# A minibinder against V-type ATP synthase subunit F

The surface covered by this binder on V-type ATP synthase subunit F was largely hydrophobic: a floor of strands, flanked by helices and edged with loops and charged side chains. The binder was a 69-residue protein with three helices.

Target sequence: MTIVAIGSDISIESLKILGARVLLVKDIENKDELAQIYSTILDSRAVIIEEELYKVVSNDLENILSTMSRPPLLIVVPNFKKPETDRLKELHERISLAIGVKLKWSK

Starting binder: MSEEEERRAQIFVAEIALEILAEALGEKPKKSKEQKKILVEMMKKLRKPLKGSLSKEEEEAIEAVIKAQ

Co-folded model of the target and the binder:
């Protein structure tokens, strides 16, 4: 088990389909929850973390990751209580552009 | 659990899959071989739940990323 998903909304539980360990954070200011988050990240190879939580912990997290010889892959994702249609459209466009570049090079 | 809540969950998973795909296609930050392998493993697990939720082009990109490993 090398993937952890960290979020503040129950929707983060959907990421169990990745084989991820899910941490549902109730209070980001709770020291015990913070300690659990950091400990879990240290044991992981990939972290998917909600953007709003990442903003709160980013300085401490950067310090921790800088001490690791093989830090986990870090993916910051939007806080998702309700889908944002404009964000999905922007993401689709970024991917379409990236696909065009990749397909040219792979030929 | 309502049908609406299931749709919200499916949209959320689709959005996460697209974020992962964008990360796999991005050149920065440069990724280690292990990190690329992890991205591929996540993509493989997302194929089935996302069937019909992504464009054909996006599905083809996922398969290309998987085959690159």
């Amino acid at each position: 088990m090398t993937i952890v998903a960290i979020g503040s909304d129950i929707s983060i539980e959907s990421l169990k389909i990745l084989g991820a360990r899910v941490l549902l954070v109730k209070d980001i200011e709770n020291k015990d929850e913070l300690a659990q988050i950091y400990s879990t990240i240290l044991d992981s190879r990939a972290v998917i973390i909600e953007e709003e939580l990442y903003k709160v912990v980013s300085n401490d997290l950067e310090n921790i990751l800088s001490t690791m010889s093989r830090p986990p892959l870090l993916i910051v994702v939007p806080n998702f209580k309700k889908p944002e249609t404009d964000r999905l459209k922007e993401l689709h466009e970024r991917i379409s552009l990236a696909i065009g570049v990749k397909l040219k090079w792979s030929k | 659990m309502s049908e609406e809540e299931e749709r919200r969950a499916q949209i959320f998973v689709a959005e996460i899959a697209l974020e992962i795909l964008a990360e796999a296609l991005g050149e920065k930050p440069k990724k280690s071989k292990e990190q690329k392998k992890i991205l591929v493993e996540m993509m493989k697990k997302l194929r089935k739940p996302l069937k019909g939720s992504l464009s054909k082009e996006e599905e083809e990109a996922i398969e290309a990323v998987i085959k690159a490993q």

All structures and binding changes here were predicted by computer, not measured in the lab. Each mutant was made from, and compared with, the best design up to that point, the parent sequence.

## The target's F80 loop and nearby helix

The first mutant combined F12Y in helix 1 with K45W in helix 2, and the predicted effect was neutral. The tyrosine kept target S11 but traded I12, L15 and F80 for S14 and P83 as the binder shifted. The tryptophan preserved a hydrogen bond to the backbone of target L18 and added I3 and I48. Gains may have balanced losses, and neither substitution was kept.

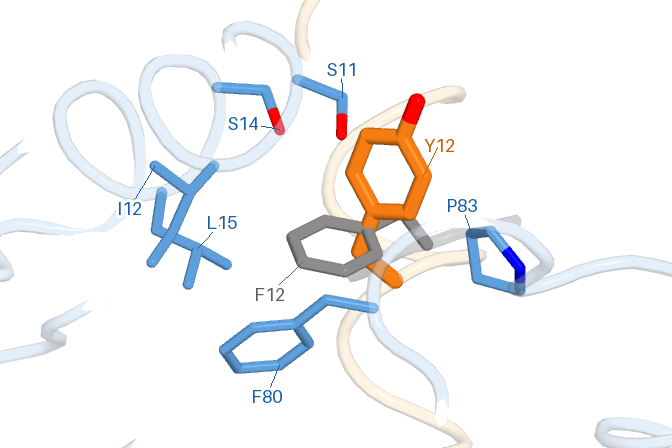
F12Y is shown with the old side chain gray, the new one orange, and target S11, I12, S14, L15, F80 and P83 blue. Dashes in these pictures mark polar contacts in a single prediction; a bond that most other predictions lack is treated as absent in the text.

R8Q with I16P, both in helix 1, was expected to hurt. Glutamine lost arginine's hydrogen bond to the backbone of target K81, proline gave up target L15 and V77, and the binder moved. Proline also disrupts helices, though either substitution could have been responsible.

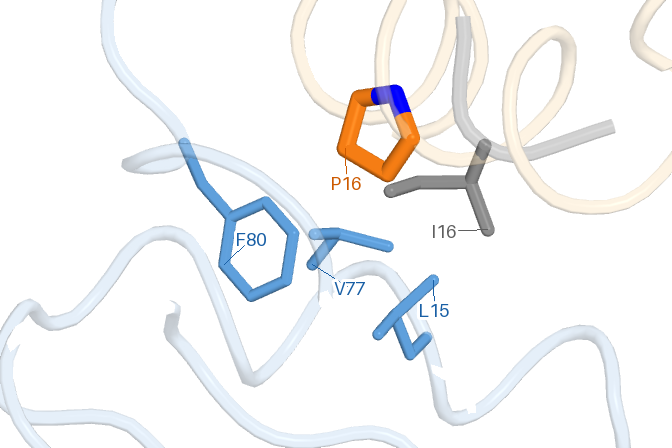
I16P is shown beside target L15, V77 and F80.

## Helix 3 near target I99

E57R was expected to make a weaker binder. Arginine lay against target I99, which glutamate had only grazed, but the binder shifted and helix 1 lost contacts with target P83, I17 and L88. That rearrangement may have outweighed the gains.

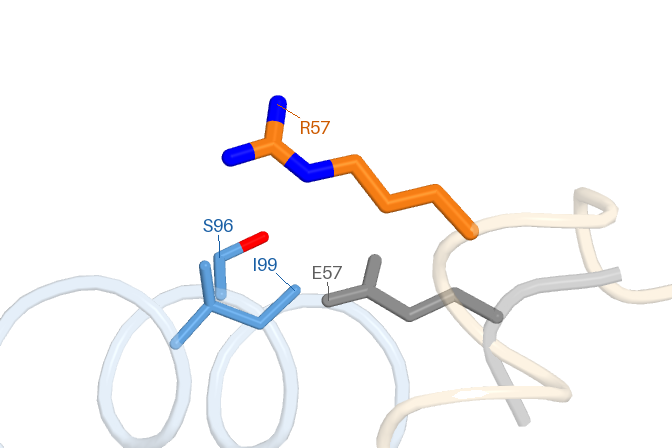
E57R is shown with target S96 and I99.

With E57D, the modelled interface was about as good as before. The shorter acid met target L103 and hydrogen-bonded to the backbone of K104, while binder I11 lost target P83. The parent sequence stayed.

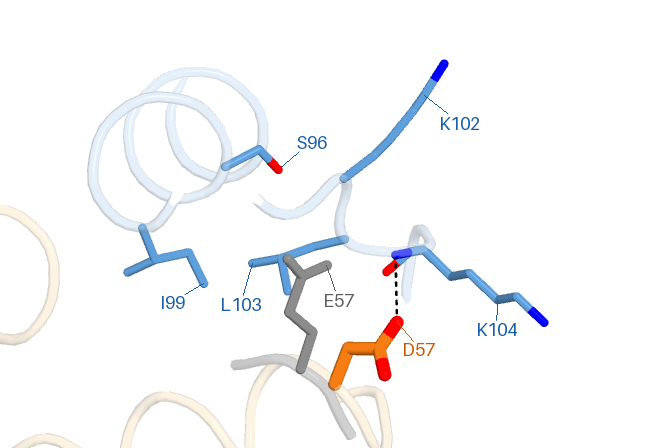
E57D appears among target I99, K102, L103 and K104.

## The strands and their bordering loops

The predicted effect of R8K with Q35K was strongly negative. Binder R8 had bonded to the backbone of target K81, and Q35 in helix 2 had rested on target L73. The mutant could not be placed reliably, so there were no new contacts to interpret.

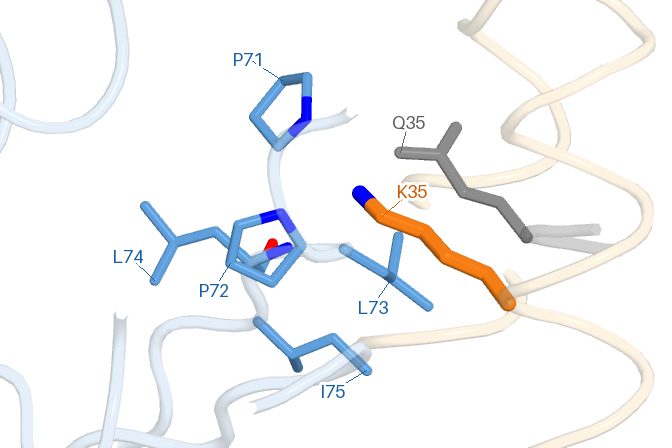
Q35K, overlaid on the parent's pose, is shown with target P71 through I75.

I11W with K45V was expected to weaken binding. In helix 1, isoleucine had touched target P83, whereas tryptophan also spread over P78, F80, T85 and R87. Valine stayed against target L18 but could not supply lysine's hydrogen bond. The binder shifted and its F12 left target S11 and I12, which may have cost more than the new loop contacts returned.

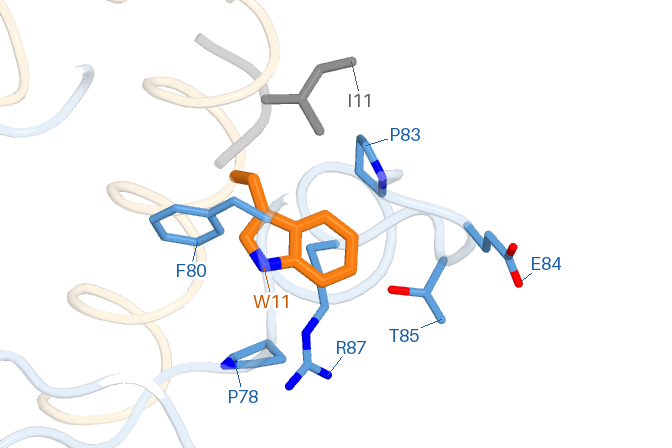
I11W is shown near target P78, F80, P83, T85 and R87, with the old binder overlaid on the new pose.

The modelled interface also deteriorated with I11M alone. Methionine exchanged target P83 for F80 and D86, and the binder moved, its I16 losing target L15. Both replacements here thus came with a shift, suggesting that a longer reach into this loop unsettled helix 1.

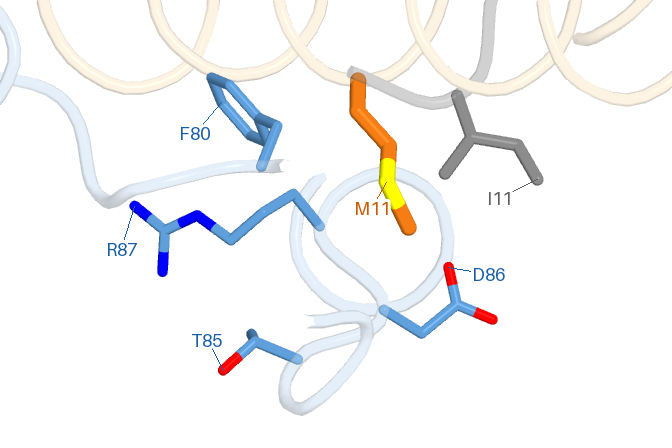
I11M is shown near target F80, T85, D86 and R87, with the old binder superimposed on the new pose.

E23R in helix 1, together with E57M, was expected to hurt. Arginine settled against target I75 but brought its positive charge close to target R94, while methionine reached target L103 and W105. Repulsion was a plausible cause, although it was not isolated.

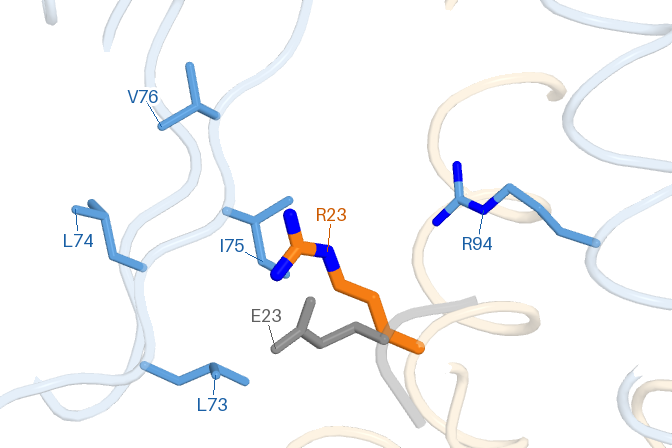
E23R is shown beside target L73 through V76 and R94.

For F12W, the predicted effect was positive. Tryptophan retained phenylalanine's contacts with target S11, I12, L15 and F80, and added a hydrogen bond to the backbone of P78. Its ring NH probably suited this site by offering a donor without sacrificing aromatic packing, some of which the tyrosine mutant had lost. F12W entered the parent sequence.

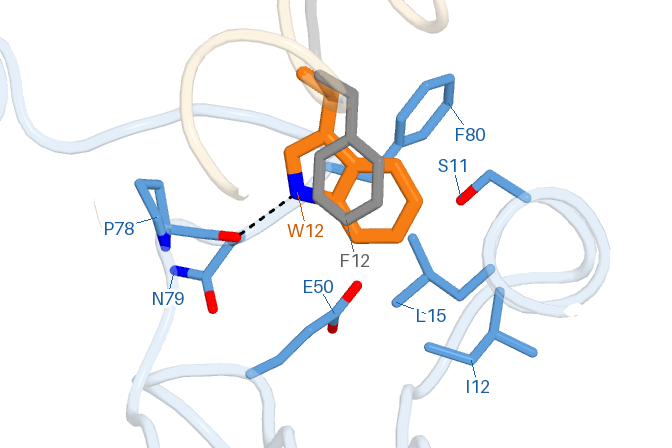
F12W is shown among target S11, I12, L15, P78 and F80.

## The target helices around L18 and I95

E58D with A61F, both in helix 3, was expected to make little difference. The original residues had only brushed target H92 and I99. Aspartate now hydrogen-bonded to H92, and phenylalanine covered target I95 and I99. These closer contacts brought no clear predicted benefit, and the pair was dropped.

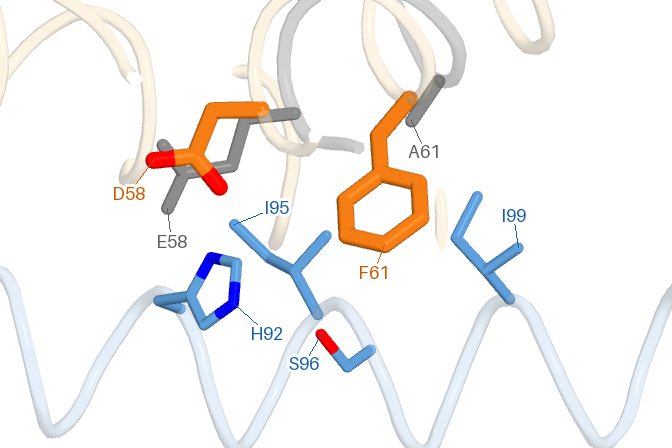
E58D and A61F are shown with target H92, I95, S96 and I99.

With M42Q and L46G in helix 2, the modelled interface deteriorated sharply. Methionine had contacted target I3 and L18, and leucine target I17 and L18. No dependable binding arrangement emerged for the mutant. A polar amide and a flexible glycine would probably cover this hydrophobic patch poorly.

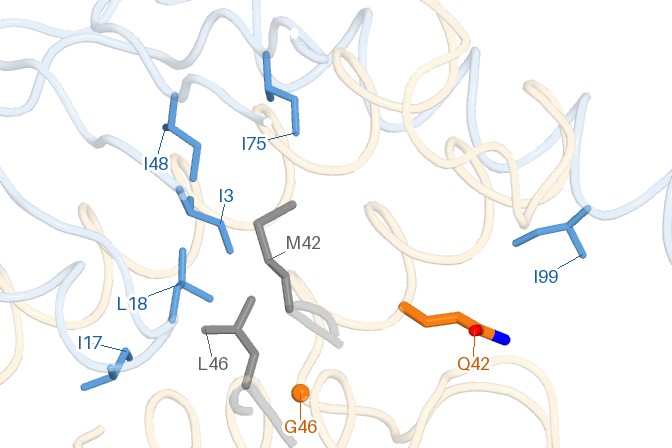
M42Q and L46G, overlaid on the parent's pose, are shown near target I3, I17 and L18.

The L18F mutant was expected to be a much weaker binder. The binder's own L18, in helix 1, had nestled against target L91 and I95. Its replacement left the binder's placement uncertain, perhaps because a rigid ring did not fit where the branched leucine had.

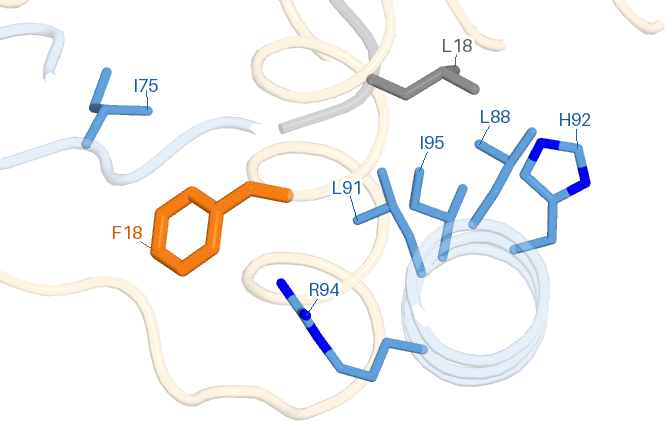
Binder L18F, superimposed on the parent's pose, is shown with target L88, L91, H92 and I95.

E34S with L46I, in helix 2, was expected to hurt considerably. Serine lost glutamate's salt bridges to target R45 and R70, and isoleucine held target L18 but let go of I17. Lost charge pairing, reduced hydrophobic cover or both could have explained it.

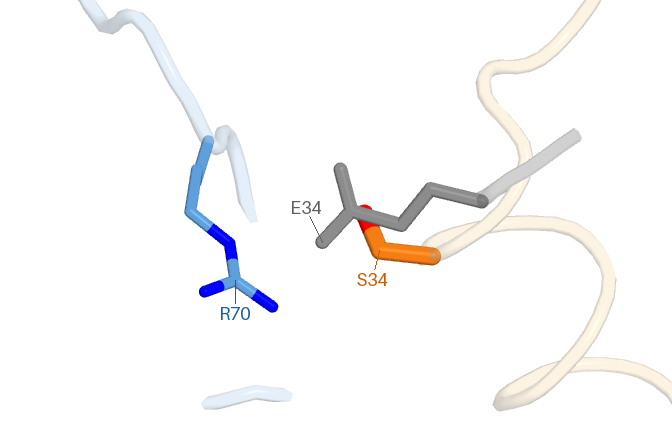
E34S is shown beside target R70, with the old binder overlaid on the new pose.

A22E with Q35N had a large negative predicted effect. In helix 1, alanine's contact with target I95 gave way to a salt bridge with target R94, while asparagine remained on target L73. The bridge may not have repaid placing a charge near hydrophobic surface, though the shorter amide could also have mattered.

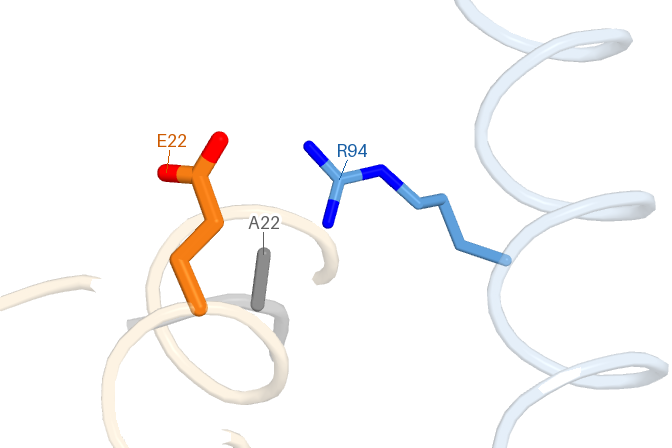
A22E is shown with target R94, the old binder superimposed on the new pose.

A61F alone was expected to give a far weaker binder. Where alanine had skimmed target I99, phenylalanine contacted I95, I99, L103 and W105, so the contacts did not explain the result. Its neutral outcome alongside E58D suggested that the aspartate had compensated.

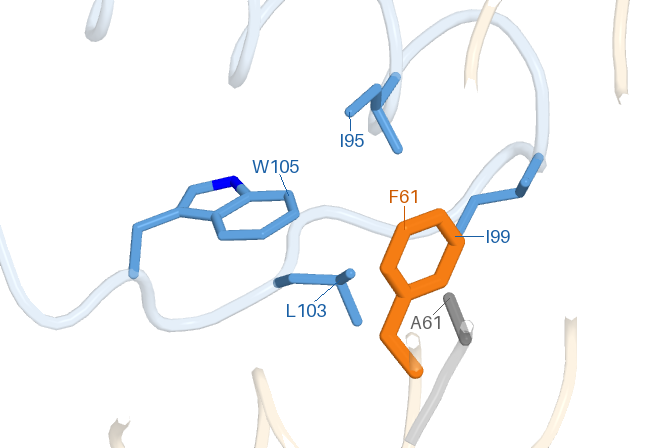
A61F appears among target I95, I99, L103 and W105.

L21N in helix 1 and E27L in the following loop made the modelled interface deteriorate markedly. Position 21 moved from target I95 to A98, and binder L18 lost target L91. Position 27 made no lasting contact in either form, so removing leucine from I95 seemed the likelier cause.

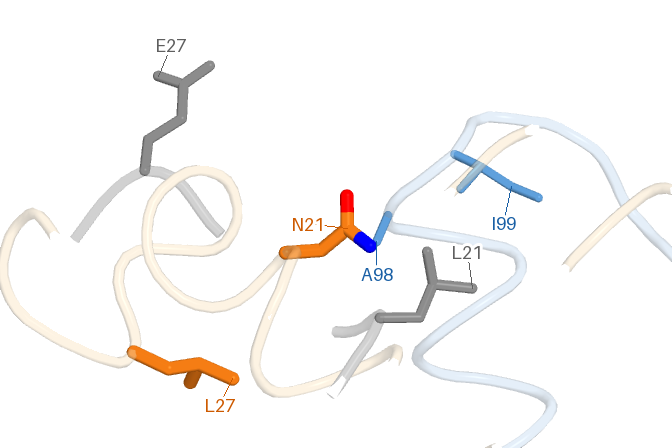
L21N and E27L are shown with target A98 and I99, the old binder overlaid on the new pose.

## Along binder helix 1

The mutant carrying A17L and E19S was expected to be a stronger binder. Position 17 had no persistent target contact before or after. Serine only grazed target V77, P78 and L91, where glutamate had sat closely, and the salt bridge to target R87 disappeared. Elsewhere, binder I20 gained target I75, and binder Q35 bonded to the backbone of target P71. A small uncharged residue may have eased seating, or leucine may have supported the binder's fold. Both substitutions joined the parent sequence.

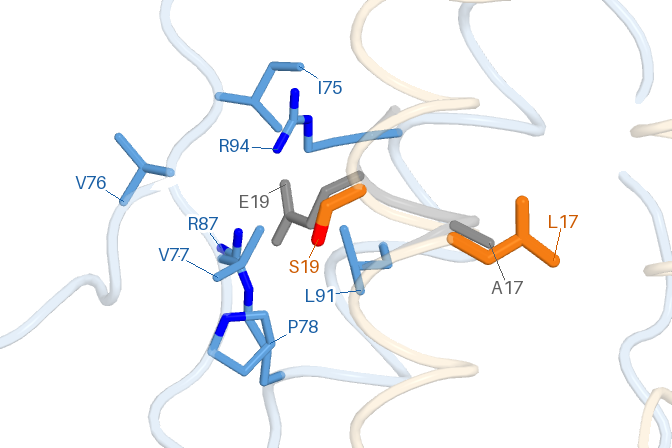
A17L and E19S are shown with target I75, V77, P78, R87 and L91.

R8A was expected to hurt. Arginine had hydrogen-bonded to the backbone of target N79 and F80 and leaned on F80 and P83. Alanine only touched F80, suggesting that this loop favored a long hydrogen-bond donor.

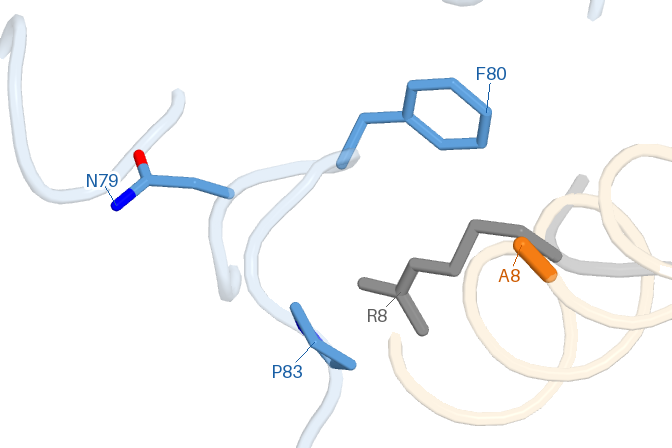
R8A is shown beside target N79, F80 and P83.

The predicted effect of L18A was negative. Alanine kept target I95 but exchanged L91 for R94, and as the binder shifted, its L21 and L25 both left I95. With phenylalanine also disfavored, leucine's size and shape appeared to matter.

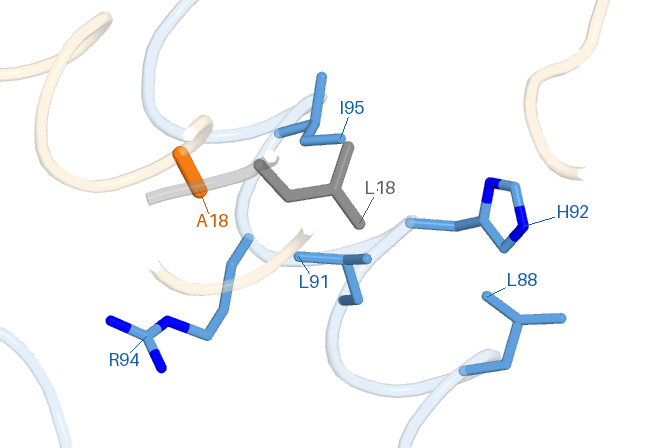
Binder L18A is shown with target L88, L91, R94 and I95.

## The whole interface

The best design carried F12W, A17L and E19S, and was expected to be a much stronger binder than the starting one.

Final binder: MSEEEERRAQIWVAEILLSILAEALGEKPKKSKEQKKILVEMMKKLRKPLKGSLSKEEEEAIEAVIKAQ

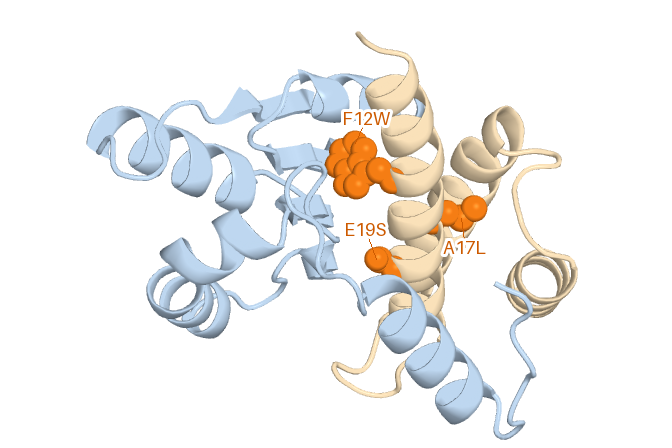
The final complex is shown with the target pale blue, the binder pale orange, and the side chains changed by F12W, A17L and E19S as orange spheres.

At the target's P78–F80 backbone, the predictions favored hydrogen-bond donors: arginine at binder position 8 and tryptophan at 12. Elsewhere they favored fitted hydrophobic side chains, with binder I16 on target L15 and V77, binder L18 and L21 on target I95, and binder M42 and L46 around target L18. Binder E34 paired with target R45, Q35 lay on target L73, and a small serine at 19 was favored together with leucine at 17. Of these positions, only 8, 12 and 18 were tested singly.

The predictions disfavored resizing binder L18, replacing hydrophobic interface residues with polar ones, proline or glycine, and placing positive charge near target R94. They also argued against adding bulk at 11 or 61 merely to touch more of the target.